Mutations in a minibinder against a Globodera B30.2/SPRY domain-containing protein

The starting design is an 85-residue helical minibinder that cannot be placed with confidence on its target, a B30.2/SPRY domain-containing protein from Globodera. All structures described here, and all gains, losses and ties in binding, are computed rather than measured.

Target sequence: MANLQIQRRRRLPLELQCEVISALPFQHGRRMLLLCNSIAKNCIALIRKQKEKFENRWDPTACHYKLALIGPEQLIVQHNGARAGSVLAENPMSKNPYFEVESLEQTWTKGFIWIGLATKQMPLNNPVGLDEGTYGYASVGFLCGHEVEESFYGVDGRTYSRGMPSFGCSDVVGCGVNLKNGQIIYTKNGERLDTANLFVDSAAELFPCISLFGHGTKIEANFGPNFKYKF

Starting design: ESSLFRFLSEEELKEFSKEELEQLLSIVQRMKKRIKKRLKRGDISEERRRRLEEFLKDVEEQIKLLQKEIAKKEAEDDDDDRRRN

The predicted pose of the binder on its target:
């Protein structure tokens, strides 16, 4: 196991090379990189490419002025005001089709959180899902959006639950879109919620969005690659 | 399971400021408007109509509670102004 040698006539696929190195403790991975310059160069390039694929952050140019972006990666959002405020992520759902947020403060009794999908045109003082073409899941346990109100009661006569579970401090909630069929996905604490009849019907590009209500409400985003929900 | 959707009780509303209550009222009034617009469509099933009317009832009750608490907060502000004058 100590010697990965690249023979002149053979090359390992780059993904396999990185998988071997990633399975080792950090010290052994660095040793392997030093032993094989070609493998090291390719692994660094693949790791950077994979990091770029999952990299996202809250966009300071699409952030309500009462929301503060905290931390070096701009993943934490805190509400410093009394009115609802929204922030969008930099990359759209078409690039990164799933994200999660964790509620960091006790927000359920004094504040509300919406997780969802916003258009670039959505006013930042609106909770996501209340503006046309946007979709949101509110911490008090209801869904917002044009199709969301219809989905409570079904198009084909099926009866649905009146709402979604509530969520609060220490809960992790996720939001996604199946890019093949447009289905909206919500998760709570790693479990997929029943969204069988929830579909994106907007032609506009959609972005990860969080909306906060209540002074001191605080969340942390997880844009991947390691999610609580496992696909 | 038990209650998947929770409206705020009268006790829970007391913890909010007047500004927060006014924002919540605006949000819930927008929900009411959207439900009423859906109910006017002629293409909804009887079952869907009944469920939307049930939801509308809950939304209207929430509006009444919000308006009641806002009125209480306004009365408190007027009393405070009178004492300072």

The first mutant, F16L, replaces a phenylalanine in a binder loop, with no assignable contacts, by leucine. Set against the starting design, its predicted affinity comes out behind. The mutant also lacks a reliable placement, so no contact explains the loss, and F16 stays.

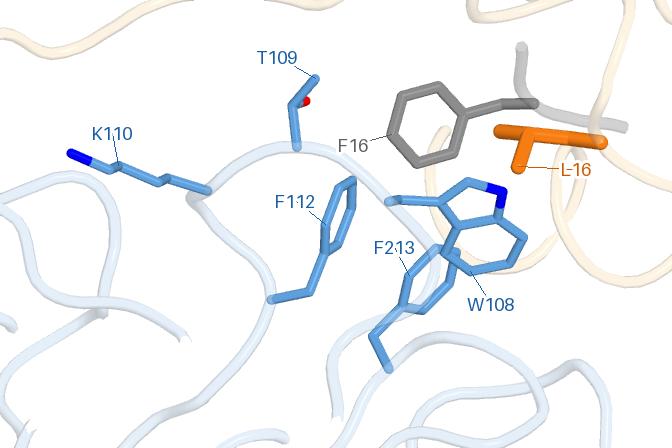
Binder mutation F16L beside target W108, T109, K110, F112 and F213, with the old side chain gray, the new one orange and target residues blue. Only one of the repeated predictions is pictured each time, with dashes for its possible hydrogen bonds; some don't hold up in repeat predictions, and the text doesn't count them.

E12R in helix 2 and D58R in helix 4 reverse the charges of two binder residues whose partners are likewise undefined. Introducing them raises the predicted affinity, and this becomes the best design so far. The binder now has a defined position, with R12 grazing target T109 and R58 making no lasting contact. The added positive charge may suit a site with several acidic residues, although neither mutation can be credited alone.

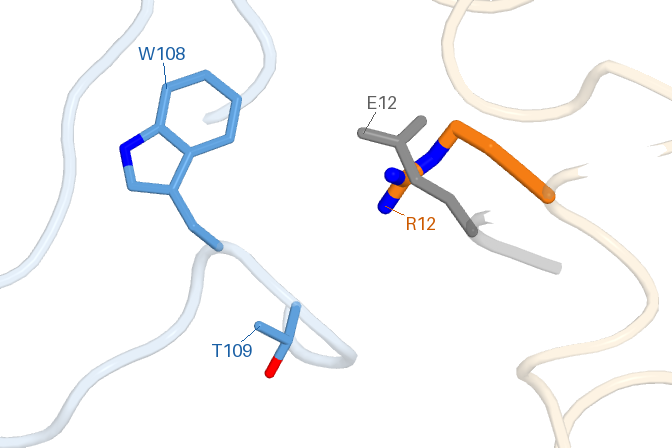
E12R beside target W108 and T109.

The next mutant combines L4M, R34K and R51K. Binder L4 in helix 1 rests on target F142, R34 in helix 3 lies against target L130 and pairs with E149, and R51 in helix 4 brushes target F152 and T159. Modelled binding is weaker than that of the best design so far. The binder shifts, with M4 meeting target G157, K34 hydrogen bonding to the target L130 backbone and K51 touching target Y153. Losing the nonpolar contact with F142 may contribute, and the mutations are dropped.

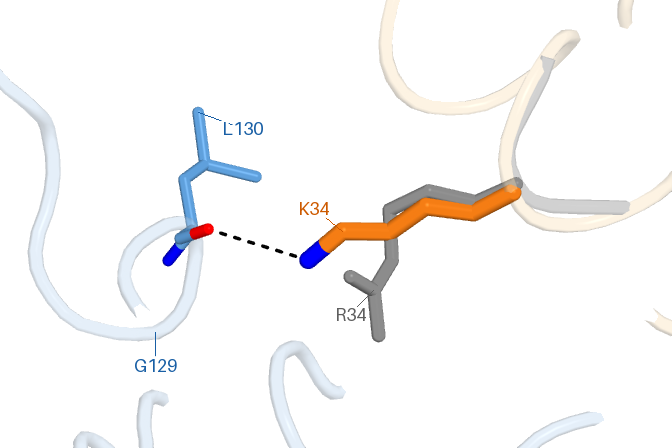
R34K beside target G129 and L130, with the old binder superposed on the new pose.

F16E and M31L alter the binder ring that lies against target K110 and a helix 3 methionine that touches target F142. The predicted grip is far looser than before. No dependable placement remains, and both are discarded. Replacing an aromatic surface with a charge is a plausible cause, but M31L could share the responsibility.

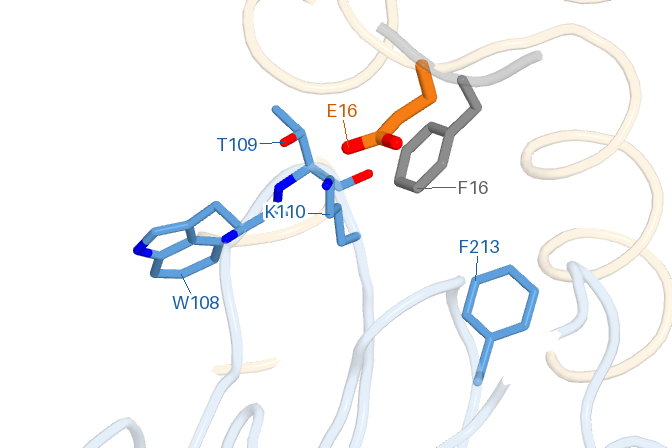
F16E beside target W108, T109, K110 and F213.

Q23H, I35T and R38K all lie in helix 3. Binder Q23 contacts target R83 and F213, I35 has no regular partner, and R38 skims target V148, E149 and E150. Affinity is estimated to be far higher than that of the best design so far, and all three are carried forward. H23 rests against target R83 and A84 and hydrogen bonds to the backbones of A84 and N125. K38 bonds to the target H146 backbone and forms a salt bridge with E149, while T35 remains unengaged. Elsewhere, binder F7 and R12 settle onto target T109 and binder L8 onto target F112, although binder I27 leaves target W114. The histidine ring, which offers packing and hydrogen bonding together, may anchor the helix, but its contribution is not isolated.

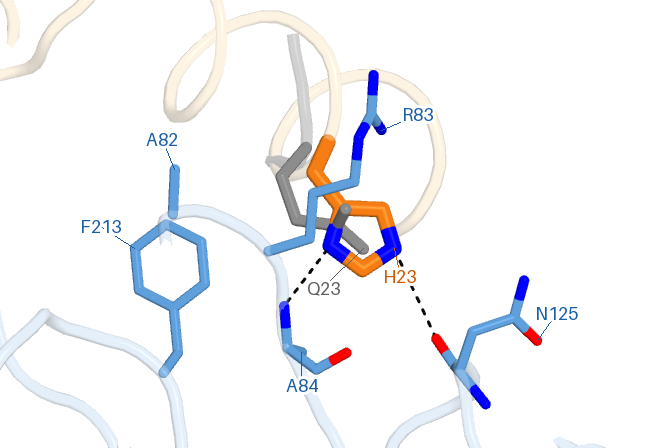
Q23H beside target A82, R83, A84, N125 and F213.

L24K and I27K put lysines into helix 3, where L24 touches target F112 and F213 and I27 touches target P127 and L130. In predicted affinity, this mutant comes out far behind the best design so far. It has no well-defined binding position and is not kept. The old partners are all nonpolar, so the lysines would probably shed water without finding a compensating charge.

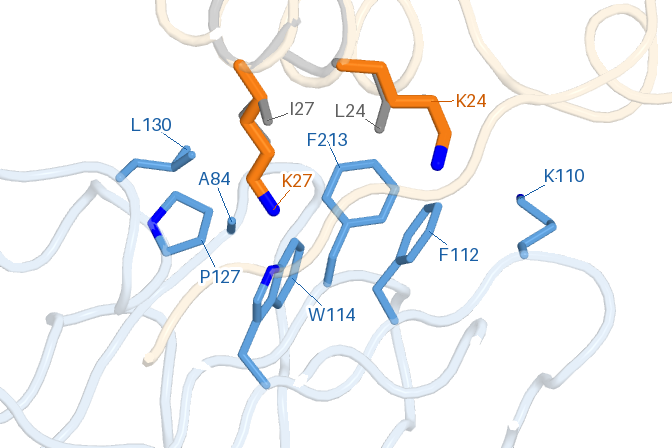
L24K and I27K, superposed on the earlier pose, among target F112, W114, P127, L130 and F213.

I27E and R51E place glutamate at the same binder isoleucine, over target P127 and L130, and at an arginine that now lacks a consistent partner. Introducing the pair sharply lowers the computed affinity. The binder's position becomes uncertain, and neither mutation is retained. With either charge faring poorly, position 27 appears to need a nonpolar side chain, although each mutant carries a second change.

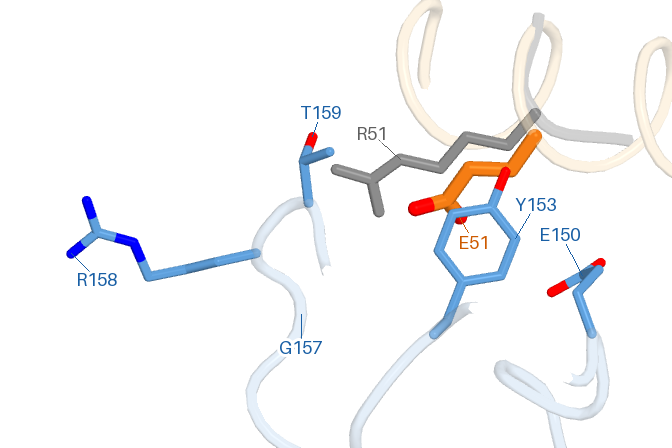
R51E, superposed on the earlier pose, near target E150, Y153, G157, R158 and T159.

I27F, R48M and L52V come next. Besides the isoleucine on target P127 and L130, they replace binder R48, which holds target E147 by a salt bridge and a backbone hydrogen bond, and L52, which grazes target E150. Predicted binding is much weaker than that of the best design so far, which stands. F27 touches target L130 but not P127, and M48 and V52 find no stable partners. Binder L8 and L24 also leave target F112. The ring may be too bulky, or the lost salt bridge may matter, and the two effects cannot be separated.

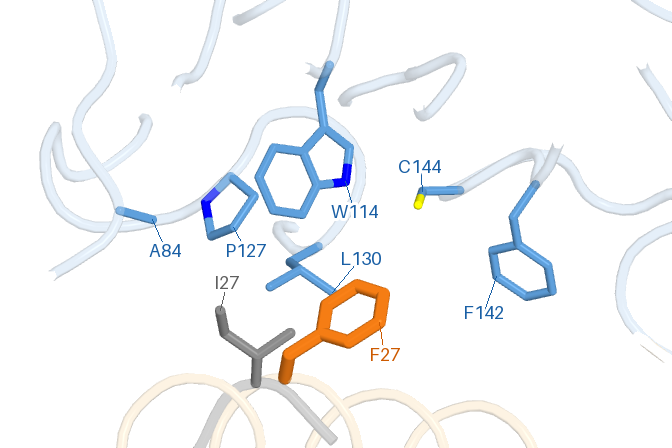
I27F among target A84, W114, P127, L130, F142 and C144.

S3L replaces a binder loop serine that hydrogen bonds to the backbone of target V140. The modelled grip is about as tight as before, and S3 stays. Leucine only brushes target V140 and S166, which suggests that the hydrogen bond adds little.

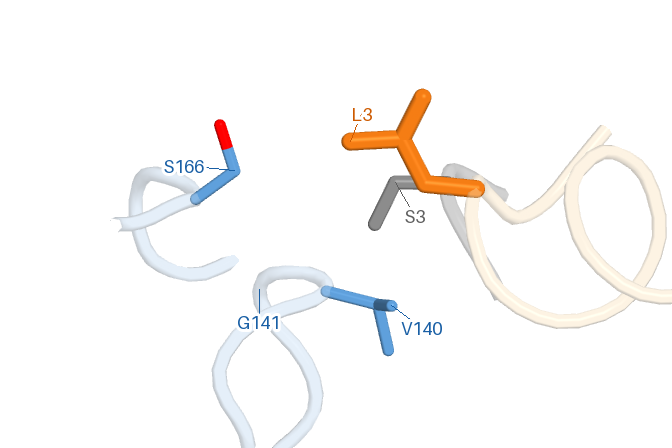
S3L beside target V140, G141 and S166.

R12Q, F16Y and K38R change three contacting residues. Binder R12 bonds to the target T109 backbone, F16 rests on target K110 and F213, and K38 engages target H146 and E149. Affinity is estimated to be lower than that of the best design so far, and the set is dropped. In a shifted pose, Q12 disengages, Y16 adds target F112 and a bond to the T109 backbone, and R38 preserves the lysine's hydrogen bond and salt bridge. Binder F7 loses target T109, K110 and F112, so the losses at positions 7 and 12 may outweigh the gains.

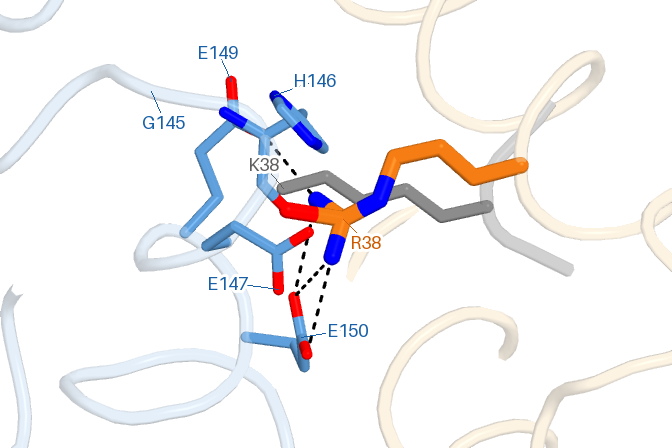
K38R beside target G145, H146, E147, E149 and E150.

S2A removes the hydroxyl from a serine near the binder's N terminus that has no persistent target contact. Its predicted affinity comes out roughly even with that of the best design so far, and it is not adopted. A2 skims target V140, G141 and S166, consistent with a peripheral position where either small residue serves.

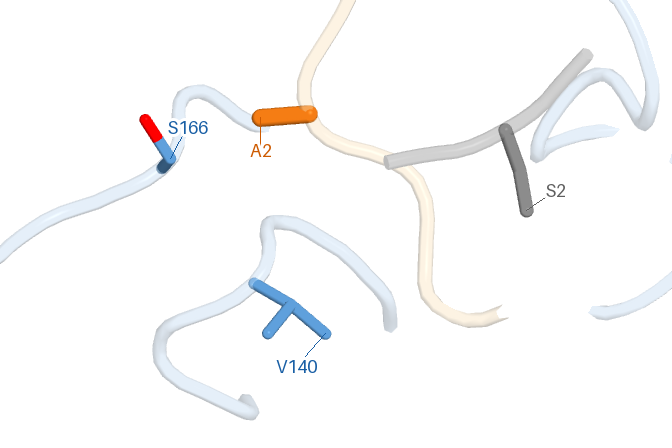
S2A near target V140 and S166, with the old binder superposed on the new pose.

L4I and F7P in helix 1 are combined with E20Q in helix 3. Binder L4 contacts target F112, V140 and F142, while F7 covers target T109, K110, F112 and V140. Binder E20 touches target A82 and F213 and forms a salt bridge with K110. Together the mutations greatly reduce the expected affinity. The mutant cannot be reliably placed and is discarded. Proline removes an aromatic ring and may disrupt the helix, glutamine cannot form the salt bridge, and isoleucine changes the packing shape, so any of the three could contribute.

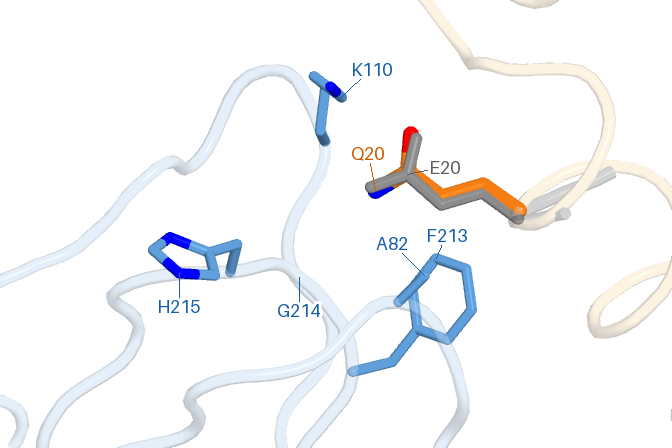
E20Q, superposed on the earlier pose, near target A82, K110, F213, G214 and H215.

K38L removes the binder amine that pairs with target E149, at a residue also bonded to the H146 backbone. Computed binding is on par with that of the best design so far, and K38 is retained. L38 makes no sustained contact, but binder R34 gains a bond to the target G145 backbone and binder R51 reaches target E149. The lysine's interactions thus seem dispensable, perhaps because other residues compensate.

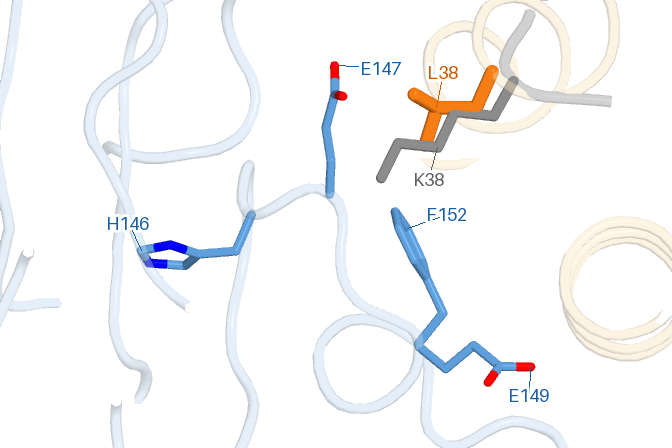
K38L near target H146, E147, E149 and F152.

R51I puts a branched nonpolar residue in place of a helix 4 arginine with no fixed partner. The predicted grip is not appreciably tighter or looser, so R51 stays. I51 lies against target E150 and Y160, and binder K38 gains a salt bridge to E150, while binder R12 loses its packing against target T109. These changes may offset one another or simply be small.

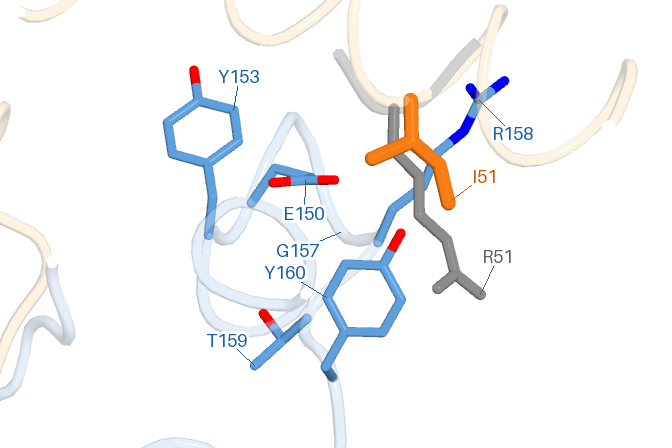
R51I near target E150, Y153, T159 and Y160.

F7H and E19L alter the binder ring spanning target T109, K110, F112 and V140, and a helix 3 glutamate that touches target A82 and pairs with R83. Estimated affinity falls below that of the best design so far, and neither is kept. H7 retains only target V140, and L19 only target A82. The more polar ring probably suits this patch less well, although the missing salt bridge could equally explain the loss.

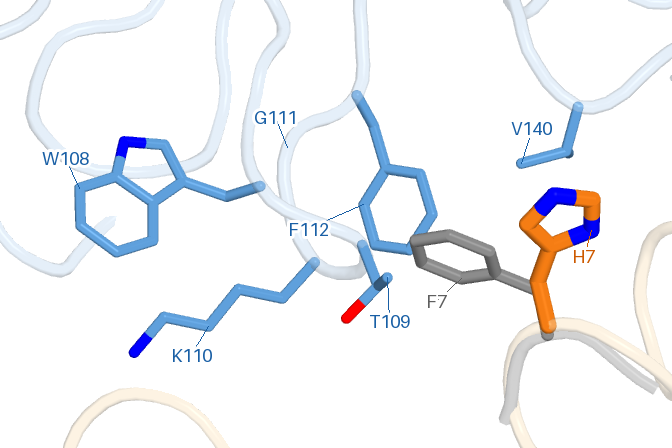
F7H beside target T109, K110, F112 and V140.

F16E is now made alone, replacing the binder ring that rests on target K110 and F213. Its predicted affinity comes out far behind that of the best design so far. No trustworthy pose remains, and F16 stays. Glutamate evidently gains too little from the nearby lysine to replace the ring. Since leucine also scores below phenylalanine in the starting design, aromatic packing is probably what this position supplies.

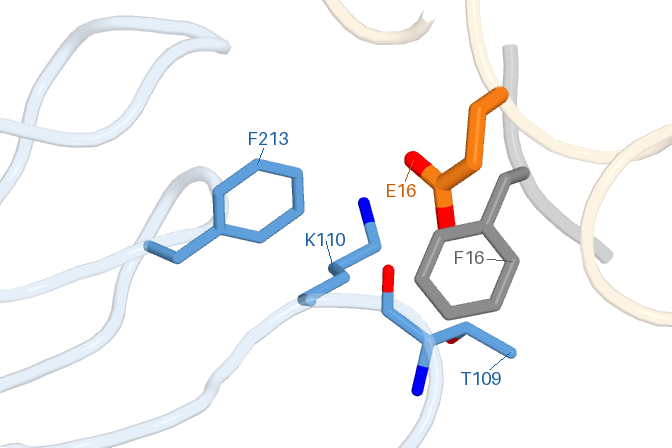
F16E beside target T109, K110 and F213.

R34M replaces the helix 3 arginine that lies against target L130. Introducing it raises the predicted affinity, and it is carried forward. The binder shifts, and M34 settles against target G145, H146 and F152. Binder M31 also reaches F152, K38 bonds to the target G145 backbone, and the binder E15 backbone bonds to target K110. Binder L8 and L24 lose target F112, and F7 loses target T109. A flexible, uncharged side chain probably fits beside F152 better than a charged one, and this single mutation accounts for the gain.

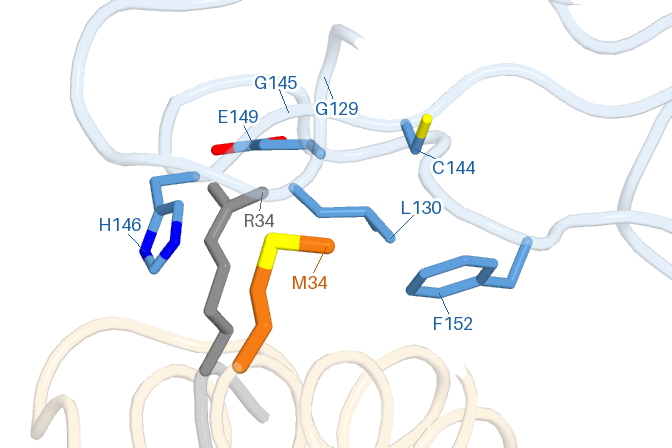
R34M among target L130, G145, H146, E149 and F152.

This mutant is the best design overall. It carries E12R, Q23H, R34M, I35T, R38K and D58R, has a confidently modelled interface, and is predicted to bind far more strongly than the starting design.

Final design: ESSLFRFLSEERLKEFSKEELEHLLSIVQRMKKMTKKKLKRGDISEERRRRLEEFLKRVEEQIKLLQKEIAKKEAEDDDDDRRRN

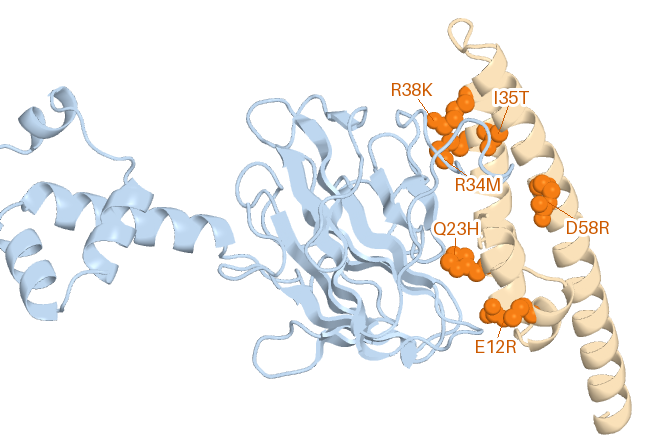
The final complex, with the target pale blue, the binder pale orange and side chains that differ from the start as orange spheres.

The predictions favor a binder that covers the target's nonpolar residues and surrounds them with polar contacts. Single mutations support an aromatic ring at binder position 16, against target K110 and F213, and methionine at 34, beside target F152. Combined mutations suggest, less firmly, leucine at 4 and phenylalanine at 7 over target F112 and V140, leucine at 24 on target F213, isoleucine at 27 on target P127, and histidine at 23 bonding to the backbones of target A84 and N125. They are also consistent with arginine at 12 near target T109, and glutamates at 19 and 20 near target R83 and K110. Binder positions 2, 3, 38 and 51 tolerate the single changes tested. The predictions disfavor glutamate or leucine at 16 and, with the caution due to combined mutations, charge at 24 or 27, a bulky ring at 27, and proline or histidine at 7.